# Mutations in a minibinder against a Pseudogymnoascus expansin-like protein

The starting design is a 65-residue minibinder with three helices, set against an expansin-like EG45 domain-containing protein from Pseudogymnoascus.

Target sequence: MRTDFIAALLATAATYTTASAIPRHESRNTCPNIPTFRATDYNWGCSPGGCGSNFKLAAAAGYREGAPGFNVQCSPIFIQQLWVPCRNADGSELPATSRVEAIWTQGPDYERQFLGVAHIYLREDGKTVNATARTDILPVRGAPMQFLFPVTIIS

Starting binder sequence: QDELEELLEEFREFMKEAGFGEEDFASMFNFNPDDALDPEDRRRLLEQAESQFKLFKEADEKNAQ

Backbone model:
């Protein structure tokens, strides 16, 4: 049986062209209950020296109580498998009070790859919060154009 | 088998109850709905959907308290 749910969802998404202009902060009644980062414009490529990726990552202010929003560009590198600072769209560094890091790494069985992202921000009371999320890279057909990172780790 | 369809239906309903829009669920998967998936592609999609669903359930639990 083919994936009628996904087909219907994709077709529905195509019919919501005007709804894509609605600002997130104005849709309070429909805001998700799960803190989530949105990735868009995902792309990746490999050379003999390794693989790199690029994507935009965003979250609205208040995605968790007291959290600042962000809209950044992330470029994690697979060969190093280290956390890489994300940057503003113009390439400048993020402030220490609200910064984002990303990692592209491989699971222990080498068959699955992971993207991890972390929003590290300073609360008004002076404590630093690390909100971390991960998701698998979907391998079935090309890279996804966008995907979601549910926040699963708060420290 | 129908494991993938059952999982995706359960996952979709979970996302809807959590307040996500239909386009949010669709954005997690990138494939042409008219394409037939061979058994290996279906297996990979099932594994991906299971992992994603687990992550969203974990996030829901962590952020409920």
């Amino acid at each position: 049986m083919r994936t009628d749910f996904i087909a219907a969802l994709l077709a529905t998404a195509a019919t919501y062209t005007t709804a894509s202009a609605i600002p997130r902060h104005e849709s309070r009644n429909t805001c998700p209950n799960i803190p989530t980062f949105r990735a868009t414009d995902y792309n990746w490529g490999c050379s003999p020296g390794g693989c790199g990726s690029n994507f935009k990552l965003a979250a609205a202010a208040g995605y968790r109580e007291g959290a600042p929003g962000f809209n950044v560009q992330c470029s994690p590198i697979f060969i190093q498998q280290l956390w890489v600072p994300c940057r503003n769209a113009d390439g400048s560094e993020l402030p220490a009070t609200s910064r984002v890091e990303a990692i592209w790494t491989q699971g222990p069985d080498y068959e699955r790859q992971f993207l991890g992202v972390a929003h590290i921000y300073l609360r008004e009371d002076g404590k630093t919060v690390n909100a971390t999320a991960r998701t698998d890279i979907l391998p079935v057909r090309g890279a996804p154009m966008q995907f979601l990172f549910p926040v699963t780790i708060i420290s | 088998q129908d494991e993938l369809e059952e999982l995706l239906e359960e996952f979709r309903e979970f996302m809807k109850e959590a307040g996500f829009g239909e386009e949010d669920f669709a954005s997690m998967f990138n494939f042409n709905p008219d394409d037939a998936l061979d058994p290996e592609d279906r297996r990979r999609l099932l594994e991906q959907a299971e992992s994603q669903f687990k992550l969203f359930k974990e996030a829901d639990e962590k952020n409920a308290q």

The end of the binder's first helix and the following loop rest against target Ile34, with binder Phe20 also reaching target Thr36 and Leu148. In helix 2, binder Asp24 forms a salt bridge with target Arg38. Helix 3 runs from target Val140 past Asp136 and Thr135 to Pro150 and Thr152.

All structures here, and all judgments of whether a mutation raises, lowers or preserves binding, are computed rather than measured. Each candidate is made from the best binder so far, called the parent.

## Lys62 to Leu

Binder Lys62, near the end of helix 3, only grazes target Thr152. With Lys62 to Leu applied, binding to the target is predicted to be enhanced.

The pose shifts, and leucine lies against target Thr152, Ile153 and Ile154. Covering this largely hydrophobic strand probably outweighs the loss of a hydrogen bond between binder Asn63 and target Arg64. This candidate becomes the parent.

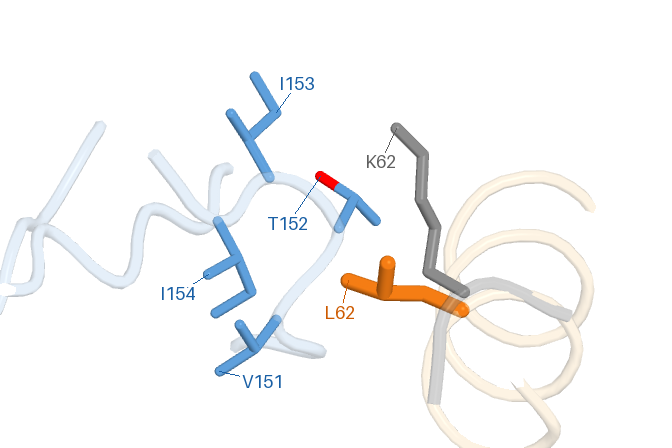
Binder Lys62 to Leu, with the old side chain in gray, the new one in orange and target Val151, Thr152, Ile153 and Ile154 in blue. Each close-up shows one of several predicted models, with close polar atoms joined by dashes; the text counts only contacts that most of the models share.

## Asn30 to Phe, Leu37 to Thr and Leu55 to Ile

Binder loop residue Asn30 contacts target Pro144, Leu37 brushes target Val140 and Arg141, and Leu55 in helix 3 leans on target Arg134. They become Phe, Thr and Ile. The predicted hold on the target is neither tighter nor looser.

In a shifted pose, Phe30 finds a hydrophobic patch including target Ile137, Leu138 and Phe147, while binder Asp41 loses its salt bridge to target Arg141. Gains and losses may cancel, and the parent stays.

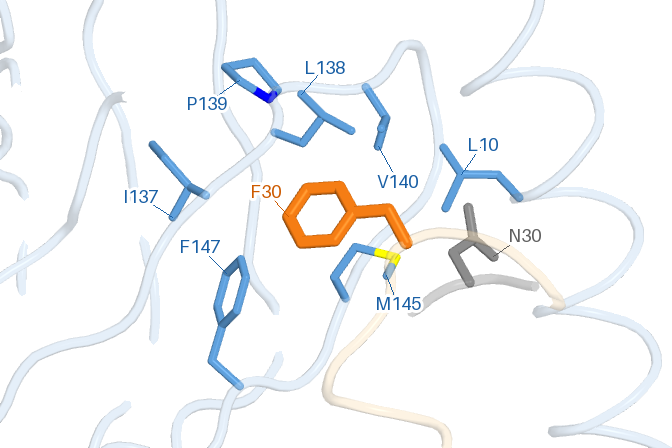
Asn30 to Phe near target Ile137, Leu138, Val140 and Phe147, with the parent laid onto the new pose.

## Arg44 to Phe

Binder Arg44, in helix 3, has only slight contact with target Val140. Given Arg44 to Phe, the model would expect essentially unaltered binding.

The ring meets target Leu138, but binder Asp41 slips off target Val140. This looks like an even trade, and the mutation is not kept.

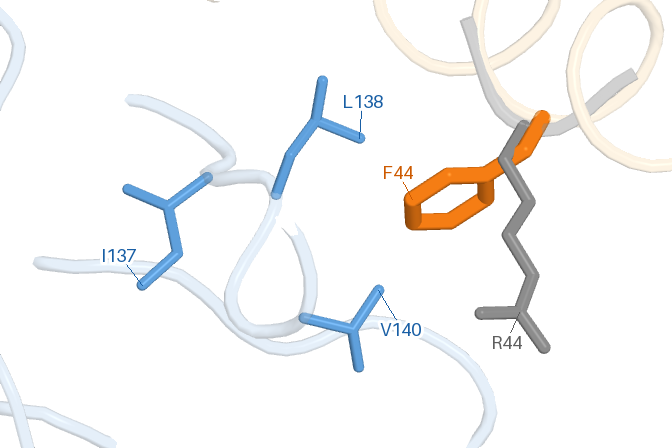
Arg44 to Phe beside target Ile137, Leu138 and Val140.

## Leu62 to Tyr

Binder Leu62 covers target Thr152, Ile153 and Ile154. For the tyrosine variant, we'd expect binding to be far weaker than the parent's.

Tyrosine keeps those neighbors and adds a hydrogen bond to the Ile154 backbone, while binder Asn63 loses its bond to target Asn33. The ring may fit less comfortably, but the contacts do not explain so large a drop. Leucine stays.

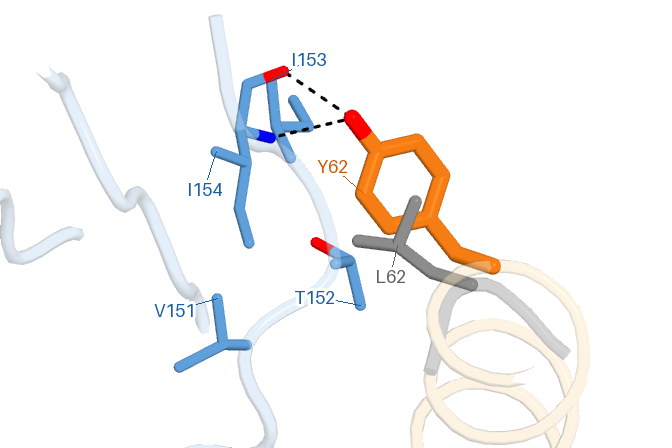
Leu62 to Tyr beside target Val151 through Ile154.

## Leu37 to Glu, Arg44 to Trp and Gln48 to Asn

Binder Leu37, Arg44 and Gln48 all skim the target loop around Val140. In this binder, changing them to Glu, Trp and Asn is predicted to leave binding much the same.

Trp44 reaches target Leu138, Glu37 has no lasting partner, and Asn48 only brushes target Arg112 and Asp136. An aromatic residue at position 44 again seems to offer little, and the parent stays.

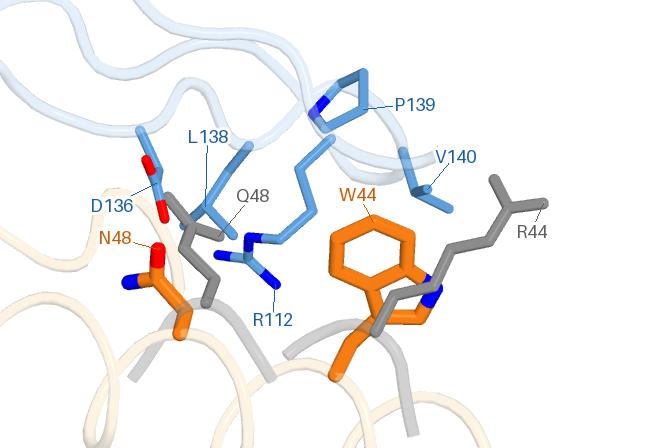
Arg44 to Trp and Gln48 to Asn near target Arg112, Asp136, Leu138 and Val140.

## Glu47 to Phe

Binder Glu47, in helix 3, sits just within reach of target Arg112. Assuming the binder acquires phenylalanine here, the complex is expected to be about as stable as before.

The ring rests against the arginine, perhaps only replacing a weak charge attraction with a comparable contact. It is not carried forward.

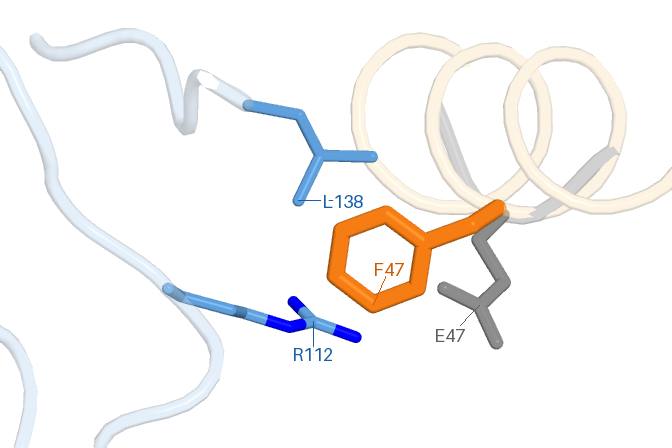
Glu47 to Phe near target Arg112 and Leu138, with the parent laid onto the new pose.

## Ala59 to Gly

Binder Ala59 sets its methyl group from helix 3 against target Pro150. With Ala59 to Gly applied, predicted binding is maintained.

That contact disappears, but binder Glu58 and Leu62 gain contacts with target Thr152 and Val151 respectively, which may compensate. The parent keeps alanine.

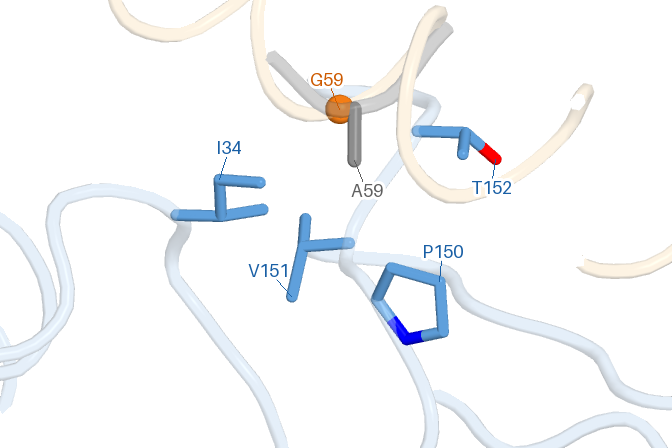
Ala59 to Gly near target Ile34, Pro150, Val151 and Thr152.

## Met28 to Gln, Asn30 to Phe and Gln52 to Ala

Binder Met28 in helix 2 grazes target Pro144, Gln146 and Leu148. Binder Asn30 contacts target Pro144, and Gln52 in helix 3 hydrogen-bonds to target Thr135. They become Gln, Phe and Ala. The predicted hold on the target is far looser.

The candidate cannot be placed reliably and is dropped. Phe30 is tolerated in an earlier combination, so the loss of the Gln52 bond is a plausible cause, though no mutation is isolated.

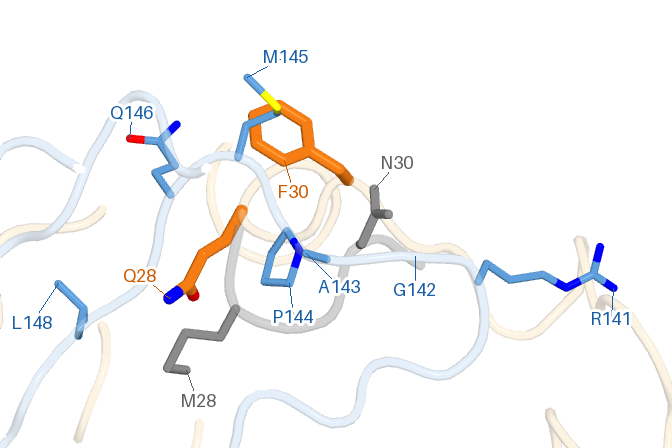
Asn30 to Phe and Met28 to Gln laid onto the parent's pose, near target Pro144, Gln146 and Leu148.

## Asn63 to Tyr

Binder Asn63, at the tip of helix 3, touches target Pro35 and hydrogen-bonds to the backbone of target Asn33. Given Asn63 to Tyr, the model would expect greatly diminished binding.

Tyrosine still meets Pro35 but bonds to the target Val151 backbone instead. Binder Phe56 leaves target Ile34, and Leu62 leaves target Ile153, suggesting that the long side chain disturbs nearby packing. The parent stays.

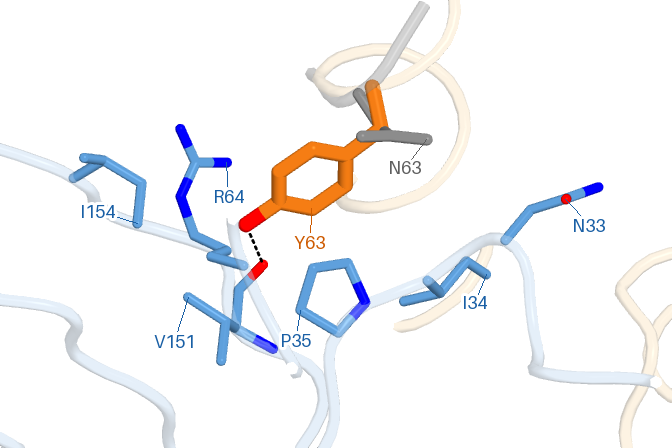
Asn63 to Tyr near target Asn33, Pro35 and Val151, with the parent laid onto the new pose.

## Glu47 to Trp

Binder Glu47 makes marginal contact with target Arg112. For the tryptophan variant, we'd expect binding on par with the parent's.

The indole lies against target Arg112 and Asp136, while binder Asp41 loses touch with target Val140. Extra bulk on this polar edge seems worth little, and it is not kept.

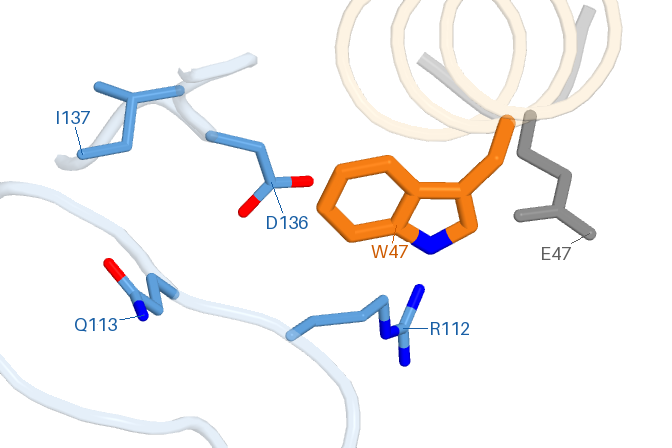
Glu47 to Trp near target Arg112, Gln113, Asp136 and Ile137.

## Gly19 to Ile

Binder Gly19, in the loop after helix 1, lightly touches target Pro32. In this binder, Gly19 to Ile sharply reduces predicted binding.

Isoleucine meets target Ile34, but the pose shifts. Binder Ala18 loses its backbone hydrogen bond to target Asn33, and Phe20 leaves target Pro32. Glycine, which stays, probably permits a turn that a beta-branched residue resists.

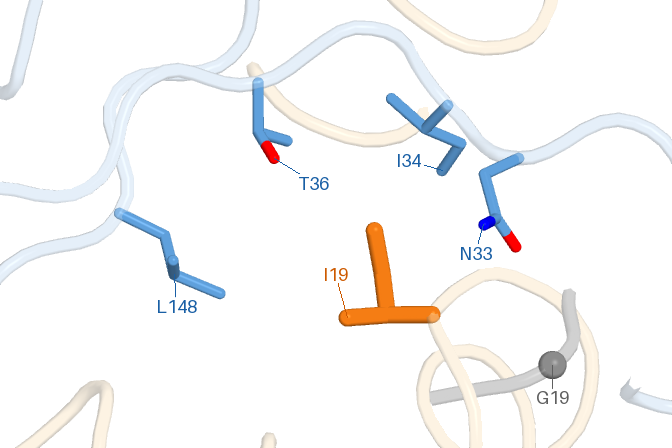
Gly19 to Ile near target Asn33, Ile34 and Thr36, with the parent laid onto the new pose.

## Leu62 to Trp

Binder Leu62 spans target Thr152 through Ile154. Assuming the binder acquires tryptophan here, the complex is expected to be less stable.

Tryptophan holds on to Thr152 but loses the isoleucines, so leucine stays. A compact aliphatic group seems to suit this strand better than a ring. Size alone is not the explanation, since the smaller tyrosine fares worse.

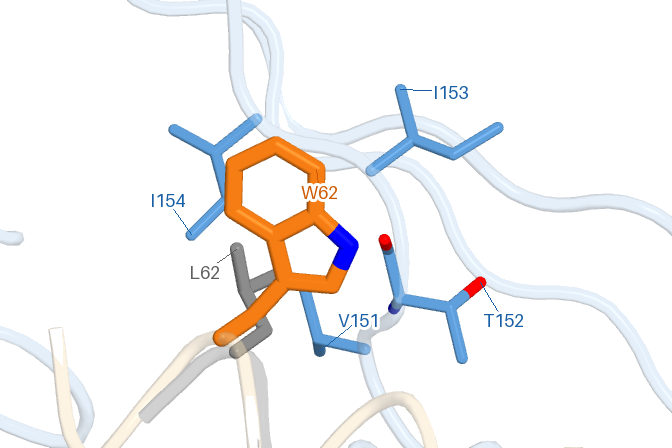
Leu62 to Trp beside target Val151 through Ile154.

## Met15 to Ile, Asp24 to Lys and Met28 to Ile

Binder Met15 in helix 1 and Met28 both brush target Leu148, while Asp24 pairs with target Arg38. With both methionines changed to Ile and Asp24 to Lys, predicted binding is greatly reduced.

The pose shifts, the isoleucines make little or no contact, and Lys24 puts a positive charge beside the arginine. Repulsion in place of a salt bridge is the likeliest cause, although it is not tested alone. The candidate is dropped.

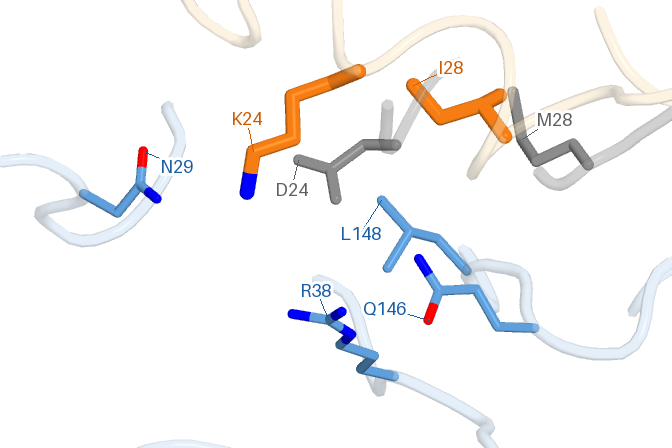
Asp24 to Lys and Met28 to Ile near target Arg38, Gln146 and Leu148.

## Glu47 to Ser

Binder Glu47, on the fringe of target Arg112, changes to serine. The predicted hold on the target is neither tighter nor looser.

Serine hydrogen-bonds to the arginine through both side chain and backbone. Acidic, aromatic and small polar residues all perform alike here, so the position probably contributes little. The parent stays.

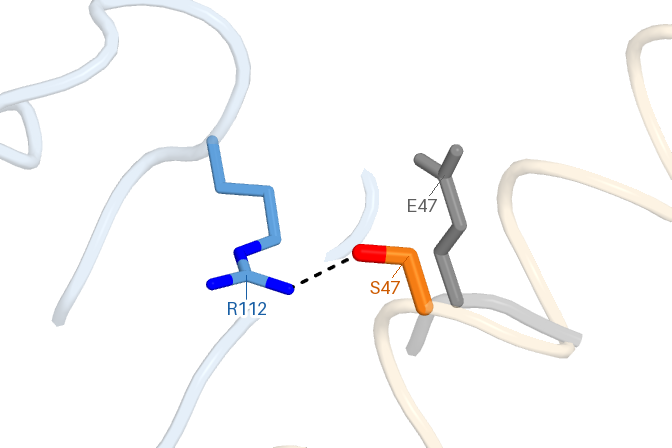
Glu47 to Ser beside target Arg112.

## Phe20 to Trp

Binder loop residue Phe20 nestles among target Pro32, Ile34, Thr36 and Leu148. Given Phe20 to Trp, the model would expect diminished binding.

Tryptophan retains Thr36 and Leu148 but loses Pro32 and Ile34, and binder Phe56 also parts from Ile34. The larger ring apparently fits this site less well, and phenylalanine stays.

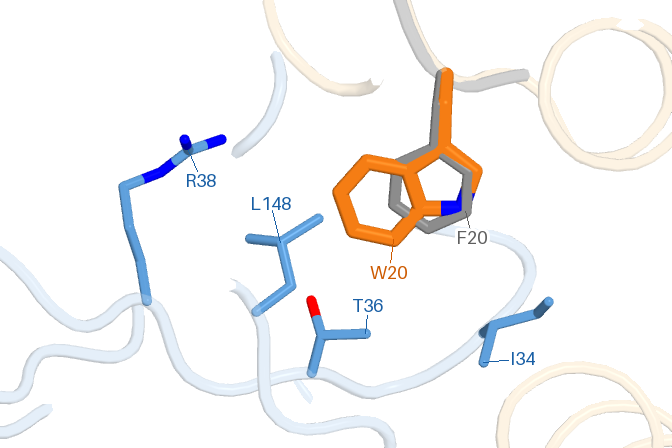
Phe20 to Trp near target Ile34, Thr36 and Leu148, with the parent laid onto the new pose.

## Asp41 to Glu

Binder Asp41, early in helix 3, contacts target Val140 and forms a salt bridge with target Arg141. For the glutamate variant, we'd expect binding on par with the parent's.

The longer acid keeps both interactions and also lies along the arginine. It seems to do the same job and is not carried forward.

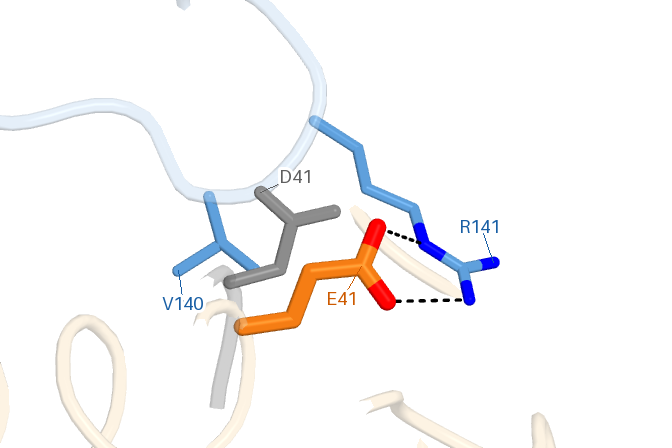
Asp41 to Glu beside target Val140 and Arg141.

## Leu45 to Thr, Phe56 to Met and Ala59 to Leu

Along binder helix 3, Leu45 touches target Val140, Phe56 meets target Ile34, Leu148 and Pro150, and Ala59 abuts that same proline. Changing them to Thr, Met and Leu is predicted to reduce binding severely.

No dependable arrangement of the complex emerges, and the parent stays. Removing the central ring, crowding position 59 or making position 45 more polar could each contribute.

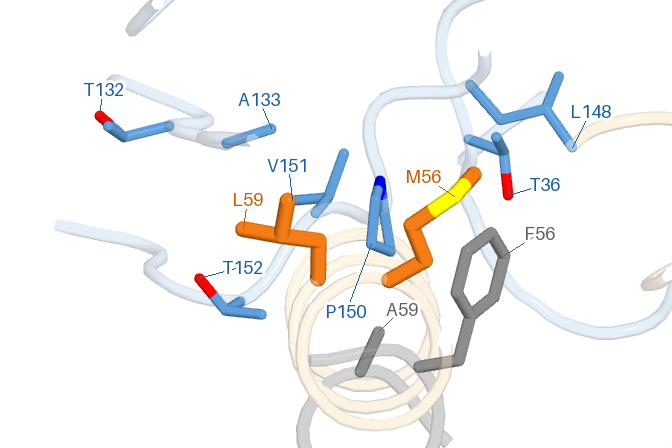
Phe56 to Met and Ala59 to Leu laid onto the parent's pose, near target Leu148, Pro150 and Thr152.

## Glu13 to Ser, Met28 to Asn and Asn63 to His

Binder Glu13 in helix 1 has no lasting target contact, Met28 skims target Pro144, Gln146 and Leu148, and Asn63 engages target Asn33 and Pro35. Assuming the binder acquires Ser, Asn and His at these positions, the complex is expected to be more stable.

Ser13 remains unengaged, Asn28 grazes target Ile137, and His63 rests on target Pro35. Binder Asp24 now contacts target Leu148, Ser27 moves from target Gln146 to Phe147, and Asn30 trades target Pro144 for a hydrogen bond to the target Leu138 backbone. Better seating around helix 2 may explain the gain, but no single mutation can be credited. This candidate becomes the parent.

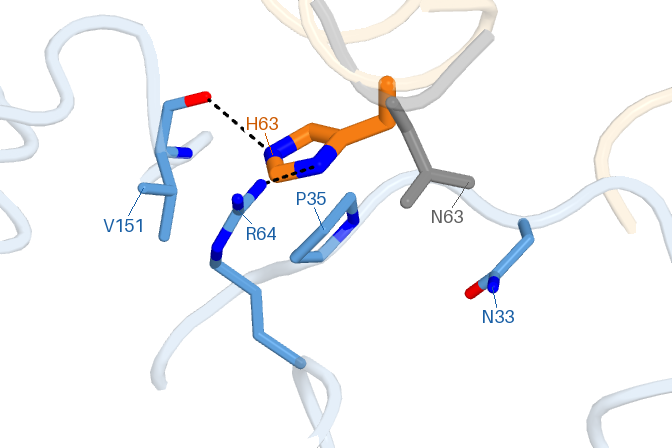
Asn63 to His near target Asn33, Pro35, Arg64 and Val151.

## Phe29 to Leu

Binder Phe29, just after helix 2, only brushes target Gly142 and Pro144. With Phe29 to Leu applied, predicted binding is greatly reduced.

Leucine finds no consistent target partner and the pose shifts, undoing the contacts of binder Ser27 with target Phe147 and Asn30 with target Leu138. Phenylalanine, which stays, may brace the binder's own loop.

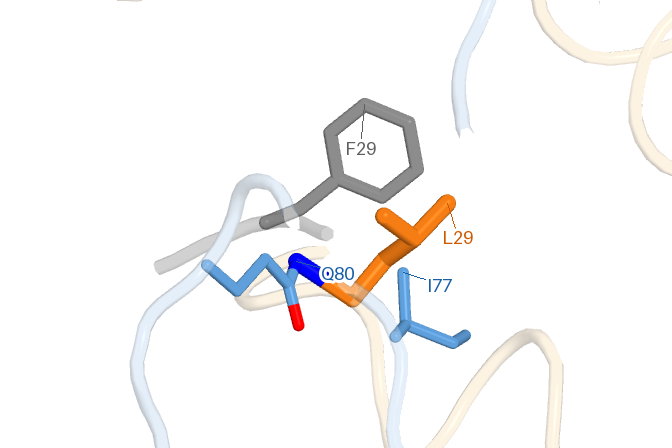
Phe29 to Leu with target Ile77 and Gln80, with the parent laid onto the new pose.

## The resulting design and what the target favors

The best design carries Glu13 to Ser, Met28 to Asn, Lys62 to Leu and Asn63 to His. It is predicted to bind far better than the starting design, with a confidently modelled interface.

Final binder sequence: QDELEELLEEFRSFMKEAGFGEEDFASNFNFNPDDALDPEDRRRLLEQAESQFKLFKEADELHAQ

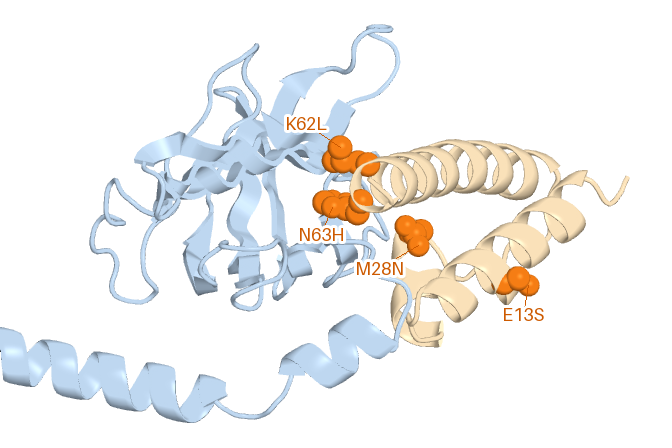
The final complex, with the target in pale blue, the binder in pale orange and side chains that differ from the start as orange spheres.

The predictions favor closely fitted hydrophobic cover over target Ile34, Leu148, Pro150 and the strand through Ile154. On the binder, this means phenylalanine at 20 and leucine at 62, and probably phenylalanine at 56 with a small residue at 59. Around this core, the favored design pairs Asp24 with target Arg38 and hydrogen-bonds Ser51 and Gln52 to target Asp136 and Thr135. Binder Asn30 bonds to the target Leu138 backbone, and histidine or asparagine at 63 fits against target Pro35.

The predictions also favor keeping binder Gly19 and Phe29, which seem to shape loops despite making little contact. They disfavor tryptophan at 20 or 62, tyrosine at 62 or 63, and probably a positive charge at 24. Added bulk at binder positions 41, 44 and 47 is tolerated but brings no predicted gain.